The target is the bacterial serine/threonine-protein kinase HipA.

Target sequence: MRAMEIYYKGMLAGTLKEIHRTQYVFRYDDIYFNDSNKPAISLTLPKNQQEYSSPYLFPVFFNMLSEGVNRTLQCTHLRIDEDDHFGLLAATAQYDTIGALTVKPMVDG

Starting minibinder sequence: GPILLASELVNSGDKQYRVELWKVDDYYFDLVAKDKNGNVVEAFRIRPDNHIMVNHVIDTLFKGLGDKRAKELADKFKRVAKEAQ

This is the structural model for those sequences.
């Protein structure tokens, strides 16, 4: 349904897909996954497994979201449902993240 | 100030992490993973009233670390979090 690329320190690490609001899939990029010098992007997503599925947004990405009043204001201005965590991540985390992770939506919208 | 609610040493392959659950203030829990030198490797900040997300983050971290006691430790942390909510 919706997808975004996940970058770790500027390197393509994998793809996050929202199949629907209750099914998320993260898959490490083949090159990143097979390179033993590249770390897992999170302790919650070890590189002993290439693909992960969850009914909830993975904690590492959820952790990138804004909280509280700031999130409410962002949702109002962006016309995004506060429960649309994937959409909010795509809209807010492309350019202004503090950690090693950044995201890039794969389709318009 | 911040209150330490739970702390456990967790094995992840050949590495060991200290996983801590903190009540930072009335607004946040922090779930923190520290390496053997005490450096924070990863931290998750979660609103206490978001019960589903609190449990999801705890379960996912302990499962990801892969200690054979992962379920037992996650259940302990979830119980402690619930009592502090």
């Amino acid at each position: 349904m919706r997808a975004m690329e996940i970058y770790y320190k500027g390197m393509l690490a994998g793809t996050l897909k929202e199949i629907h609001r209750t099914q998320y899939v993260f898959r490490y990029d083949d090159i990143y996954f097979n390179d033993s010098n590249k770390p897992a992007i999170s302790l919650t997503l070890p590189k002993n497994q290439q693909e992960y599925s969850s009914p909830y947004l993975f904690p590492v990405f959820f952790n990138m979201l804004s909280e509280g009043v700031n999130r409410t204001l962002q949702c109002t201005h962006l016309r995004i449902d506060e429960d649309d965590h994937f959409g909010l991540l795509a809209a807010t985390a492309q350019y202004d993240t503090i950690g090693a992770l950044t995201v890039k939506p794969m389709v318009d919208g | 100030g911040p209150i330490l609610l739970a702390s456990e040493l967790v094995n992840s392959g050949d590495k060991q992490y200290r996983v801590e659950l903190w009540k930072v203030d009335d607004y946040y829990f922090d779930l923190v993973a520290k390496d053997k030198n005490g450096n924070v490797v990863e931290a998750f900040r979660i609103r206490p009233d978001n019960h589903i997300m609190v449990n999801h983050v705890i379960d996912t971290l302990f499962k990801g670390l892969g200690d054979k006691r992962a379920k037992e430790l996650a259940d302990k942390f979830k119980r402690v979090a619930k009592e502090a909510q």

All structures and outcomes here are computed predictions, and none has been measured in an experiment.

## Variant 1: Ala33→Trp

Predicted binding after Ala33→Trp is far weaker. In the parent, the best design so far, this strand 3 alanine only grazes target Leu43. With tryptophan, the binder has no reliable placement, which suggests there is too little room for an indole ring. The parent stays.

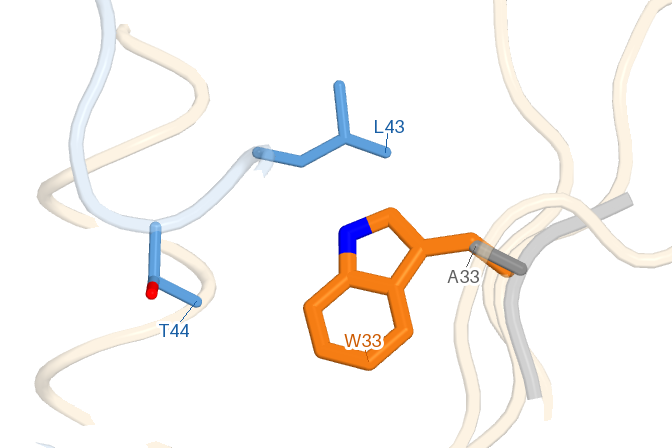
Ala33→Trp, with the old side chain in gray, the new one in orange, and target Leu43 and Thr44 in blue. These views use one predicted model apiece and draw its polar contacts as dashes; the discussion ignores those that don't recur across predictions.

## Variant 2: Leu65→Met

Think of Leu65→Met as roughly neutral for predicted binding. Either side chain rests against target Leu43 from helix 1, though the variant loses binder Val41's contact with that leucine. A similarly sized hydrophobic residue seems acceptable, but the mutation is not kept.

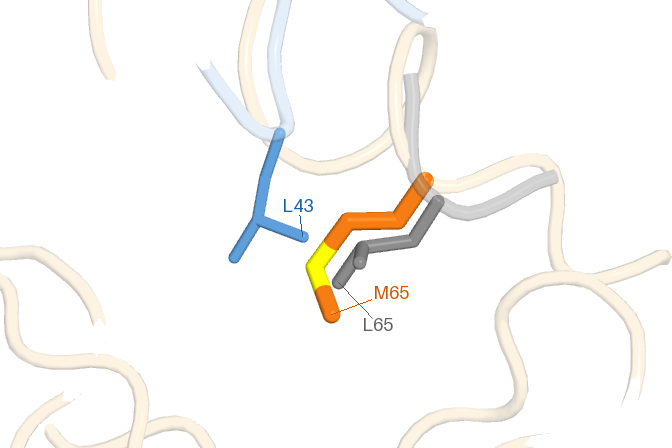
Leu65→Met beside target Leu43.

## Variant 3: Leu61→Thr

Leu61→Thr is predicted to make the design bind much worse. The helix 1 leucine lies against target Leu43 and Thr44, whereas the threonine variant cannot be docked with confidence. A shorter, polar side chain probably leaves this patch poorly covered. Leucine stays.

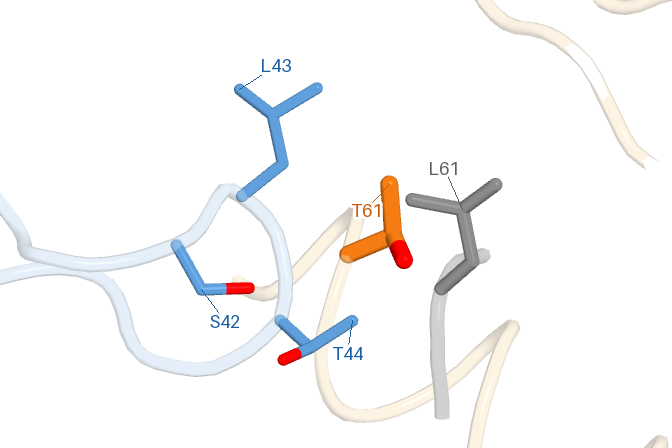
Leu61→Thr, overlaid on the parent's pose, with target Ser42, Leu43 and Thr44.

## Variant 4: Glu42→His, Thr60→Leu

The computed outcome of Glu42→His with Thr60→Leu is a large loss of target engagement. In the parent, Glu42 on strand 4 hydrogen-bonds to target Ser42 and the backbone of Leu43, while Thr60 on helix 1 meets target Thr44 and Pro59. The variant's binding mode is uncertain. Lost hydrogen bonds or added bulk could be responsible, and both mutations are dropped.

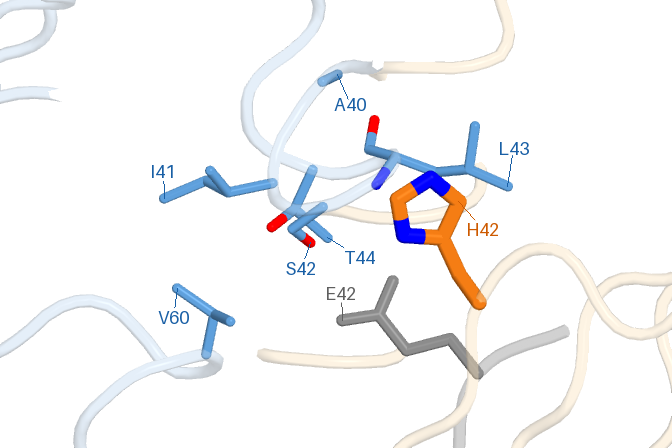
Glu42→His among target residues including Ser42, Leu43 and Thr44.

## Variant 5: Arg45→Ser

Binding-wise, the Arg45→Ser variant is predicted to be severely impaired. Binder Arg45, on strand 4, makes a backbone hydrogen bond to target Asn63. Serine could make the same bond, so that contact does not explain why no dependable complex emerges. Arginine stays.

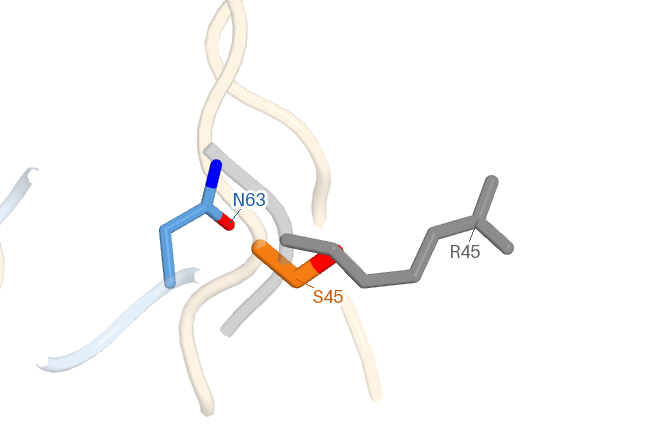
Arg45→Ser, superimposed on the parent's pose, near target Asn63.

## Variant 6: His56→Trp, Val57→Tyr

The variant with His56→Trp and Val57→Tyr is expected to bind less strongly. On helix 1, tryptophan keeps histidine's contacts with target Tyr56 and Pro59 and reaches Ser54, but loses the hydrogen bond to the target's Leu57 backbone. Tyrosine touches target Pro59 as valine does, and binder Val41 loses contact with target Leu43. The added surface may not repay the missing bond, though neither mutation is isolated. Neither is kept.

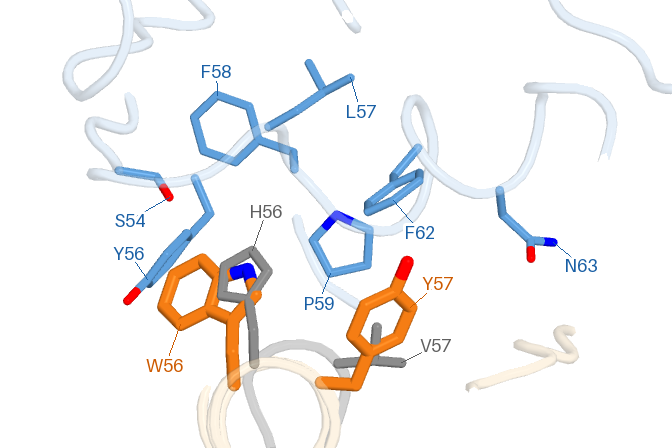
His56→Trp and Val57→Tyr with target residues including Ser54, Tyr56, Leu57 and Pro59.

## Variant 7: Tyr17→Met, Glu42→Gln

Modelled binding after Tyr17→Met and Glu42→Gln is much weaker. The parent's Tyr17, on strand 2, leans on target Leu43, whose backbone bonds to binder Glu42. The variant gives up both an aromatic ring and a negative charge and finds no convincing fit. Either loss could matter, and the parent stands.

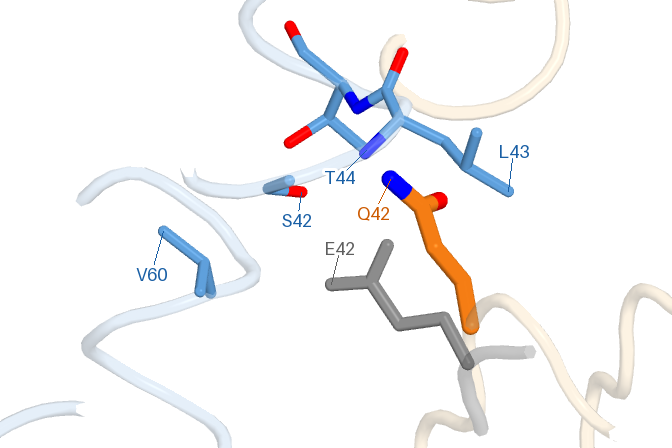
Glu42→Gln, laid onto the parent's pose, with target Ser42, Leu43, Thr44 and Val60.

## Variant 8: Ala33→Ser, Phe44→Asn

Think of Ala33→Ser with Phe44→Asn as a major downgrade to predicted binding. Serine makes fuller contact with target Leu43. On strand 4, however, phenylalanine covers target Thr44, Pro59 and Asn63, while asparagine merely brushes Asn63. The binder shifts, its Arg45, Ile52 and Met53 losing target Asn63, Tyr56 and Phe62 respectively. Removal of the ring is a plausible but unisolated cause. Both mutations are discarded.

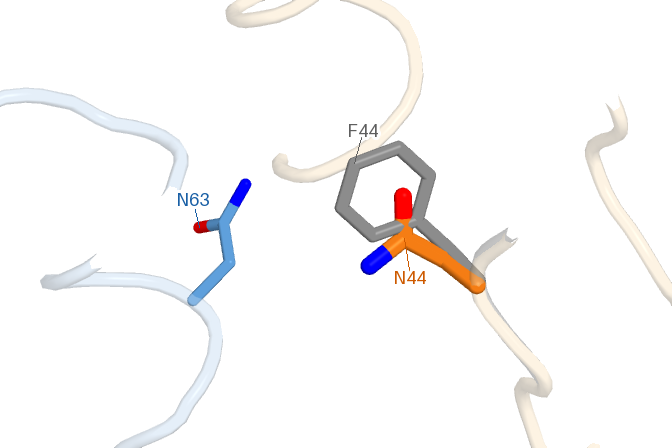
Phe44→Asn near target Asn63, with the parent laid onto the new pose.

## Variant 9: Glu42→Leu, Leu65→Val

Together, Glu42→Leu and Leu65→Val are predicted to make the design bind far worse. No trustworthy complex results. Leucine's side chain cannot reproduce glutamate's hydrogen bonds to target Ser42 and Leu43, and valine may be too short to reach that Leu43. The parent is unchanged.

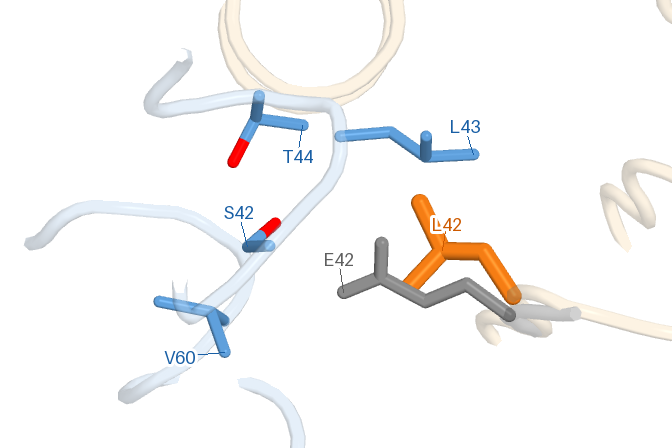
Glu42→Leu in the double variant, overlaid on the parent's pose, with target Ser42, Leu43, Thr44 and Val60.

## Variant 10: Glu42→Leu

The computed outcome of Glu42→Leu alone is a large loss of engagement. The binder again lacks a clear placement, so this mutation is damaging without Leu65→Val. The carboxylate's hydrogen bonds to target Ser42 and Leu43 probably anchor strand 4, which also fits the histidine and glutamine variants. Glutamate stays.

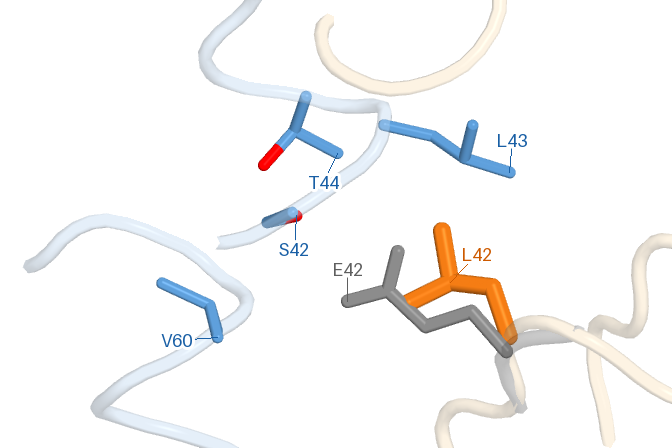
Glu42→Leu alone, overlaid on the parent's pose, with target Ser42, Leu43, Thr44 and Val60.

## Variant 11: Tyr17→Lys, Tyr28→Ala

In predicted binding, the variant with Tyr17→Lys and Tyr28→Ala is heavily impaired. The parent's Tyr17 contacts target Leu43, and its Tyr28, on strand 3, skims target Glu67. The variant's position is unresolved. A charge beside the target leucine may be unfavorable, but losing either ring could contribute. Neither mutation is kept.

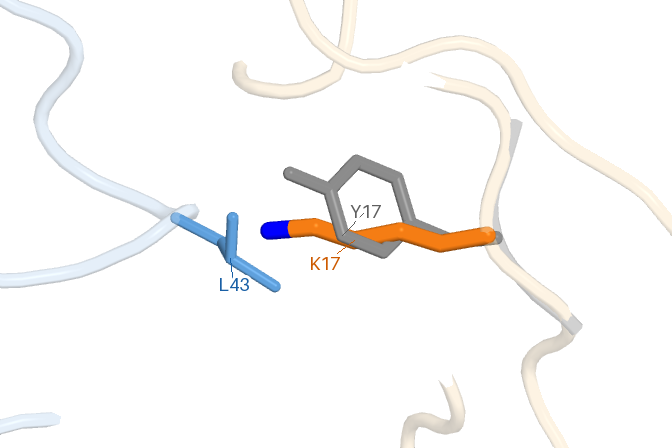
Tyr17→Lys, superimposed on the parent's pose, beside target Leu43.

## Variant 12: Val57→Tyr, Leu61→Met

The variant with Val57→Tyr and Leu61→Met is expected to bind far less strongly. In the parent, Val57 meets target Pro59 and Leu61 meets target Leu43 and Thr44; the new contacts cannot be assigned reliably. Both variants carrying this tyrosine lose ground, hinting at crowding, but each has a second mutation. The parent stays.

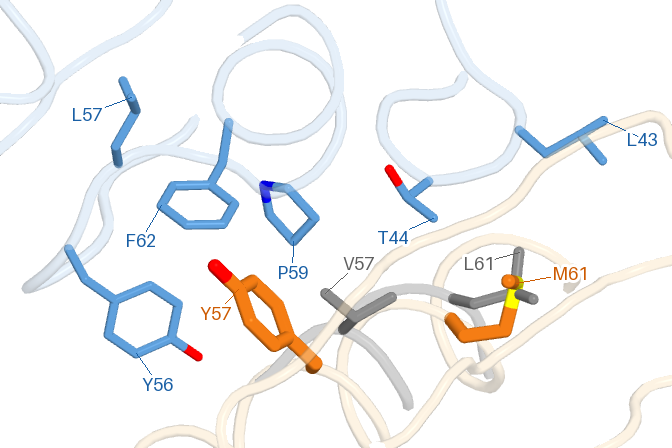
Val57→Tyr and Leu61→Met with target residues including Leu43, Thr44 and Pro59.

## Variant 13: Ala43→Tyr, Phe44→Met

Predicted binding after Ala43→Tyr and Phe44→Met is far weaker. On strand 4, alanine's backbone hydrogen bond to target Asn63 gives way to a glancing contact. Methionine retains target Thr44 and Pro59 but not Asn63. Target Leu43 gains packing from binder Glu42 and loses it from binder Val41. A looser hold on target Asn63 may explain the decline, and both mutations are dropped.

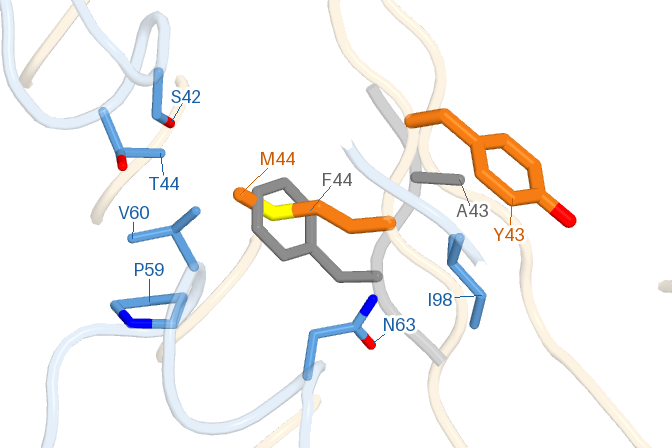
Phe44→Met and Ala43→Tyr with target residues including Thr44, Pro59 and Asn63.

## Variant 14: Val57→Leu, Gly64→Val

Think of Val57→Leu with Gly64→Val as a steep downgrade to modelled binding. On the parent's helix 1, Val57 contacts target Pro59, and Gly64 lightly touches target Leu43, Thr44 and Pro46. Enlarging both leaves no well-defined complex, perhaps because the helix cannot approach as closely. Neither mutation is retained.

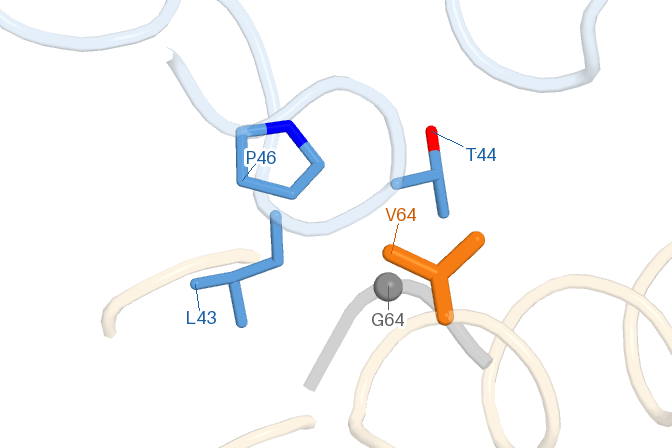
Gly64→Val near target Leu43, Thr44 and Pro46.

## Variant 15: Tyr28→Arg, Arg47→Met

Tyr28→Arg and Arg47→Met are predicted to make the design bind better. Binder position 28 loses its faint contact with target Glu67. In a binder loop, Arg47 grazes target Glu67 and Gly68, while methionine grazes only Gly68. These marginal contacts do not explain the gain. Both mutations enter the new parent.

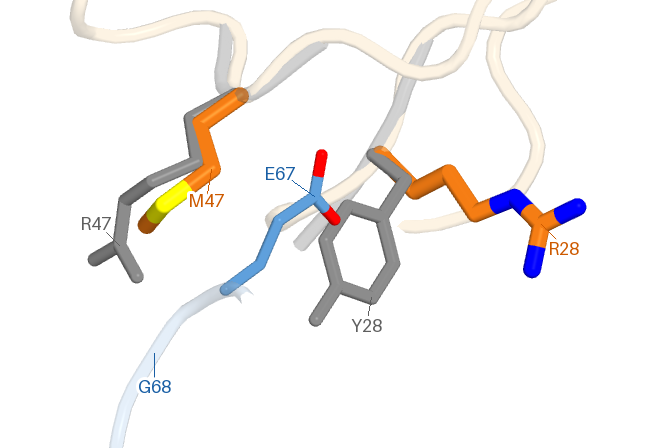
Arg47→Met and Tyr28→Arg with target Glu67 and Gly68.

## Variant 16: Thr60→Ser

The computed outcome of Thr60→Ser is an improvement in engagement. Both side chains sit against target Thr44 and Pro59. Removing a methyl group while keeping the hydroxyl may ease a tight fit, consistent with the poor result of the double variant carrying leucine here. Serine is carried forward.

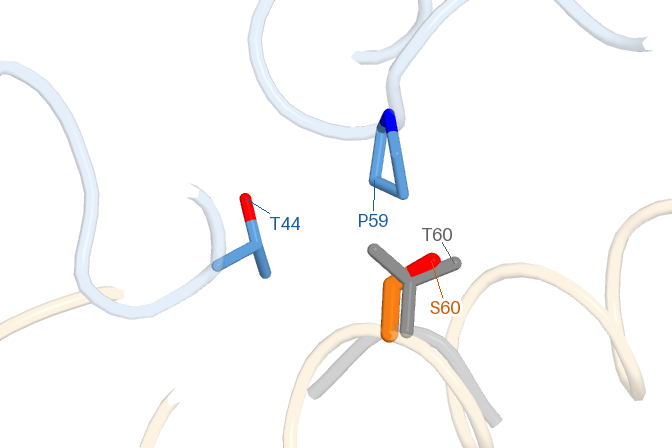
Thr60→Ser beside target Thr44 and Pro59.

## Variant 17: Ala43→Thr, Val57→Thr

Binding-wise, the variant with Ala43→Thr and Val57→Thr is predicted to be improved. Binder position 43 keeps its backbone bond to target Asn63, and position 57 stays against target Pro59, so the contacts reveal no cause. Threonine suits strands and is close to valine in size, but neither mutation can be credited alone. Both join the parent.

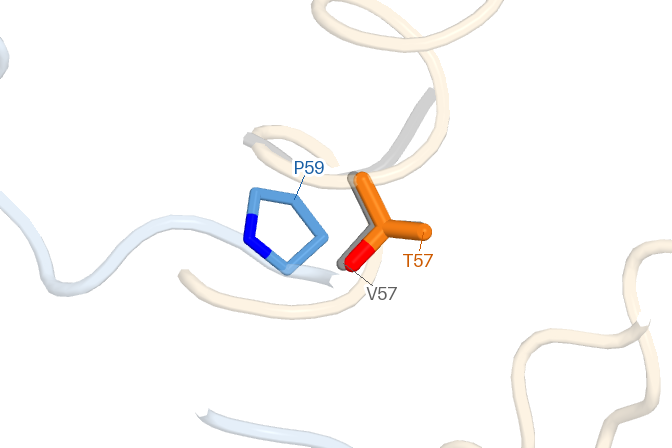
Val57→Thr beside target Pro59.

## Variant 18: Ile52→Arg, Leu65→Asp

The variant with Ile52→Arg and Leu65→Asp is expected to bind less strongly. On helix 1, arginine preserves isoleucine's contact with target Tyr56. Aspartate makes no lasting contact where leucine meets target Leu43, and binder Leu61 also loses that partner. Binder Arg45 gains a hydrogen bond to target Asn63, but the lost hydrophobic cover probably outweighs it. The parent stands.

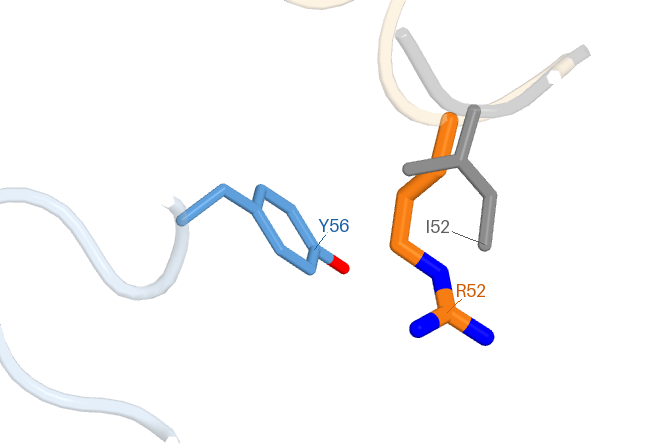
Ile52→Arg beside target Tyr56.

## Variant 19: Val41→Phe, Phe44→Trp

Predicted binding after Val41→Phe and Phe44→Trp is about the same. On strand 4, position 41 keeps its contact with target Leu43, and tryptophan adds that leucine to the existing target partners Thr44 and Pro59. These larger aromatics appear to fit together without net benefit, and neither is adopted.

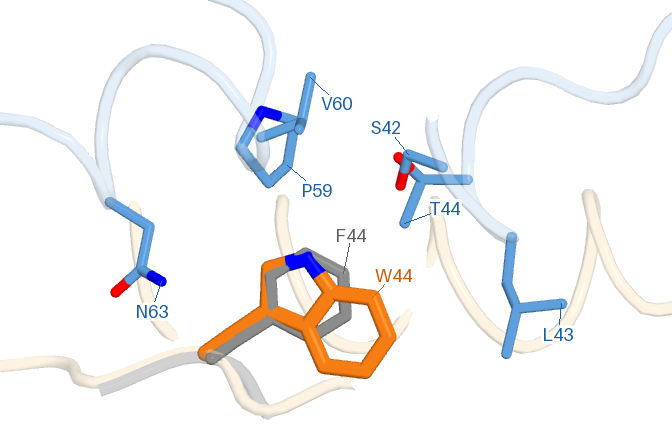
Phe44→Trp with target residues including Leu43, Thr44 and Pro59.

## Best design

The best design is variant 17, carrying Tyr28→Arg, Ala43→Thr, Arg47→Met, Val57→Thr and Thr60→Ser. Its interface is modelled with confidence, and its predicted binding is far better than the starting design's.

Final sequence: GPILLASELVNSGDKQYRVELWKVDDYRFDLVAKDKNGNVVETFRIMPDNHIMVNHTIDSLFKGLGDKRAKELADKFKRVAKEAQ

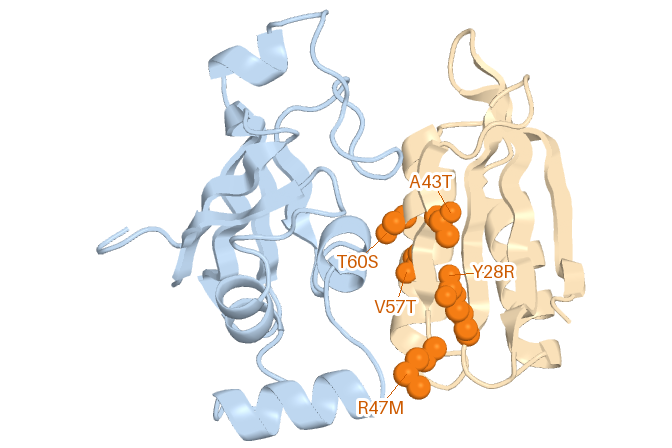
The final complex, with the target in pale blue, the binder in pale orange, and side chains that differ from the start as orange spheres.

## What HipA wants from a binder

The predictions favor hydrophobic cover around target Leu43, supplied by binder Tyr17, Val41, Leu61 and Leu65. Methionine is tolerated at 65, as is phenylalanine at 41 alongside tryptophan at 44. Position 44 fares best with an aromatic ring over target Thr44 and Pro59.

They also favor polar anchors along strand 4: glutamate at binder position 42 for target Ser42 and the Leu43 backbone, and backbone bonds from binder positions 43 and 45 to target Asn63. Arginine is preferred at 45, where in the final model it also bonds to the backbones of target Asn63 and Leu65 and forms a salt bridge with target Glu67.

On helix 1, binder Ile52 and Met53 cover target Tyr56 and Phe62, and binder His56 bonds to the target's Leu57 backbone. Compact side chains are favored facing target Pro59, with threonine at 57 and serine at 60.

The predictions argue against replacing binder Glu42, shortening Leu61 or Arg45 to a small polar residue, or placing tryptophan at 33. With less certainty, because the evidence comes from paired mutations, they also disfavor bulk at binder positions 57, 60 and 64 and charge at 17 or 65.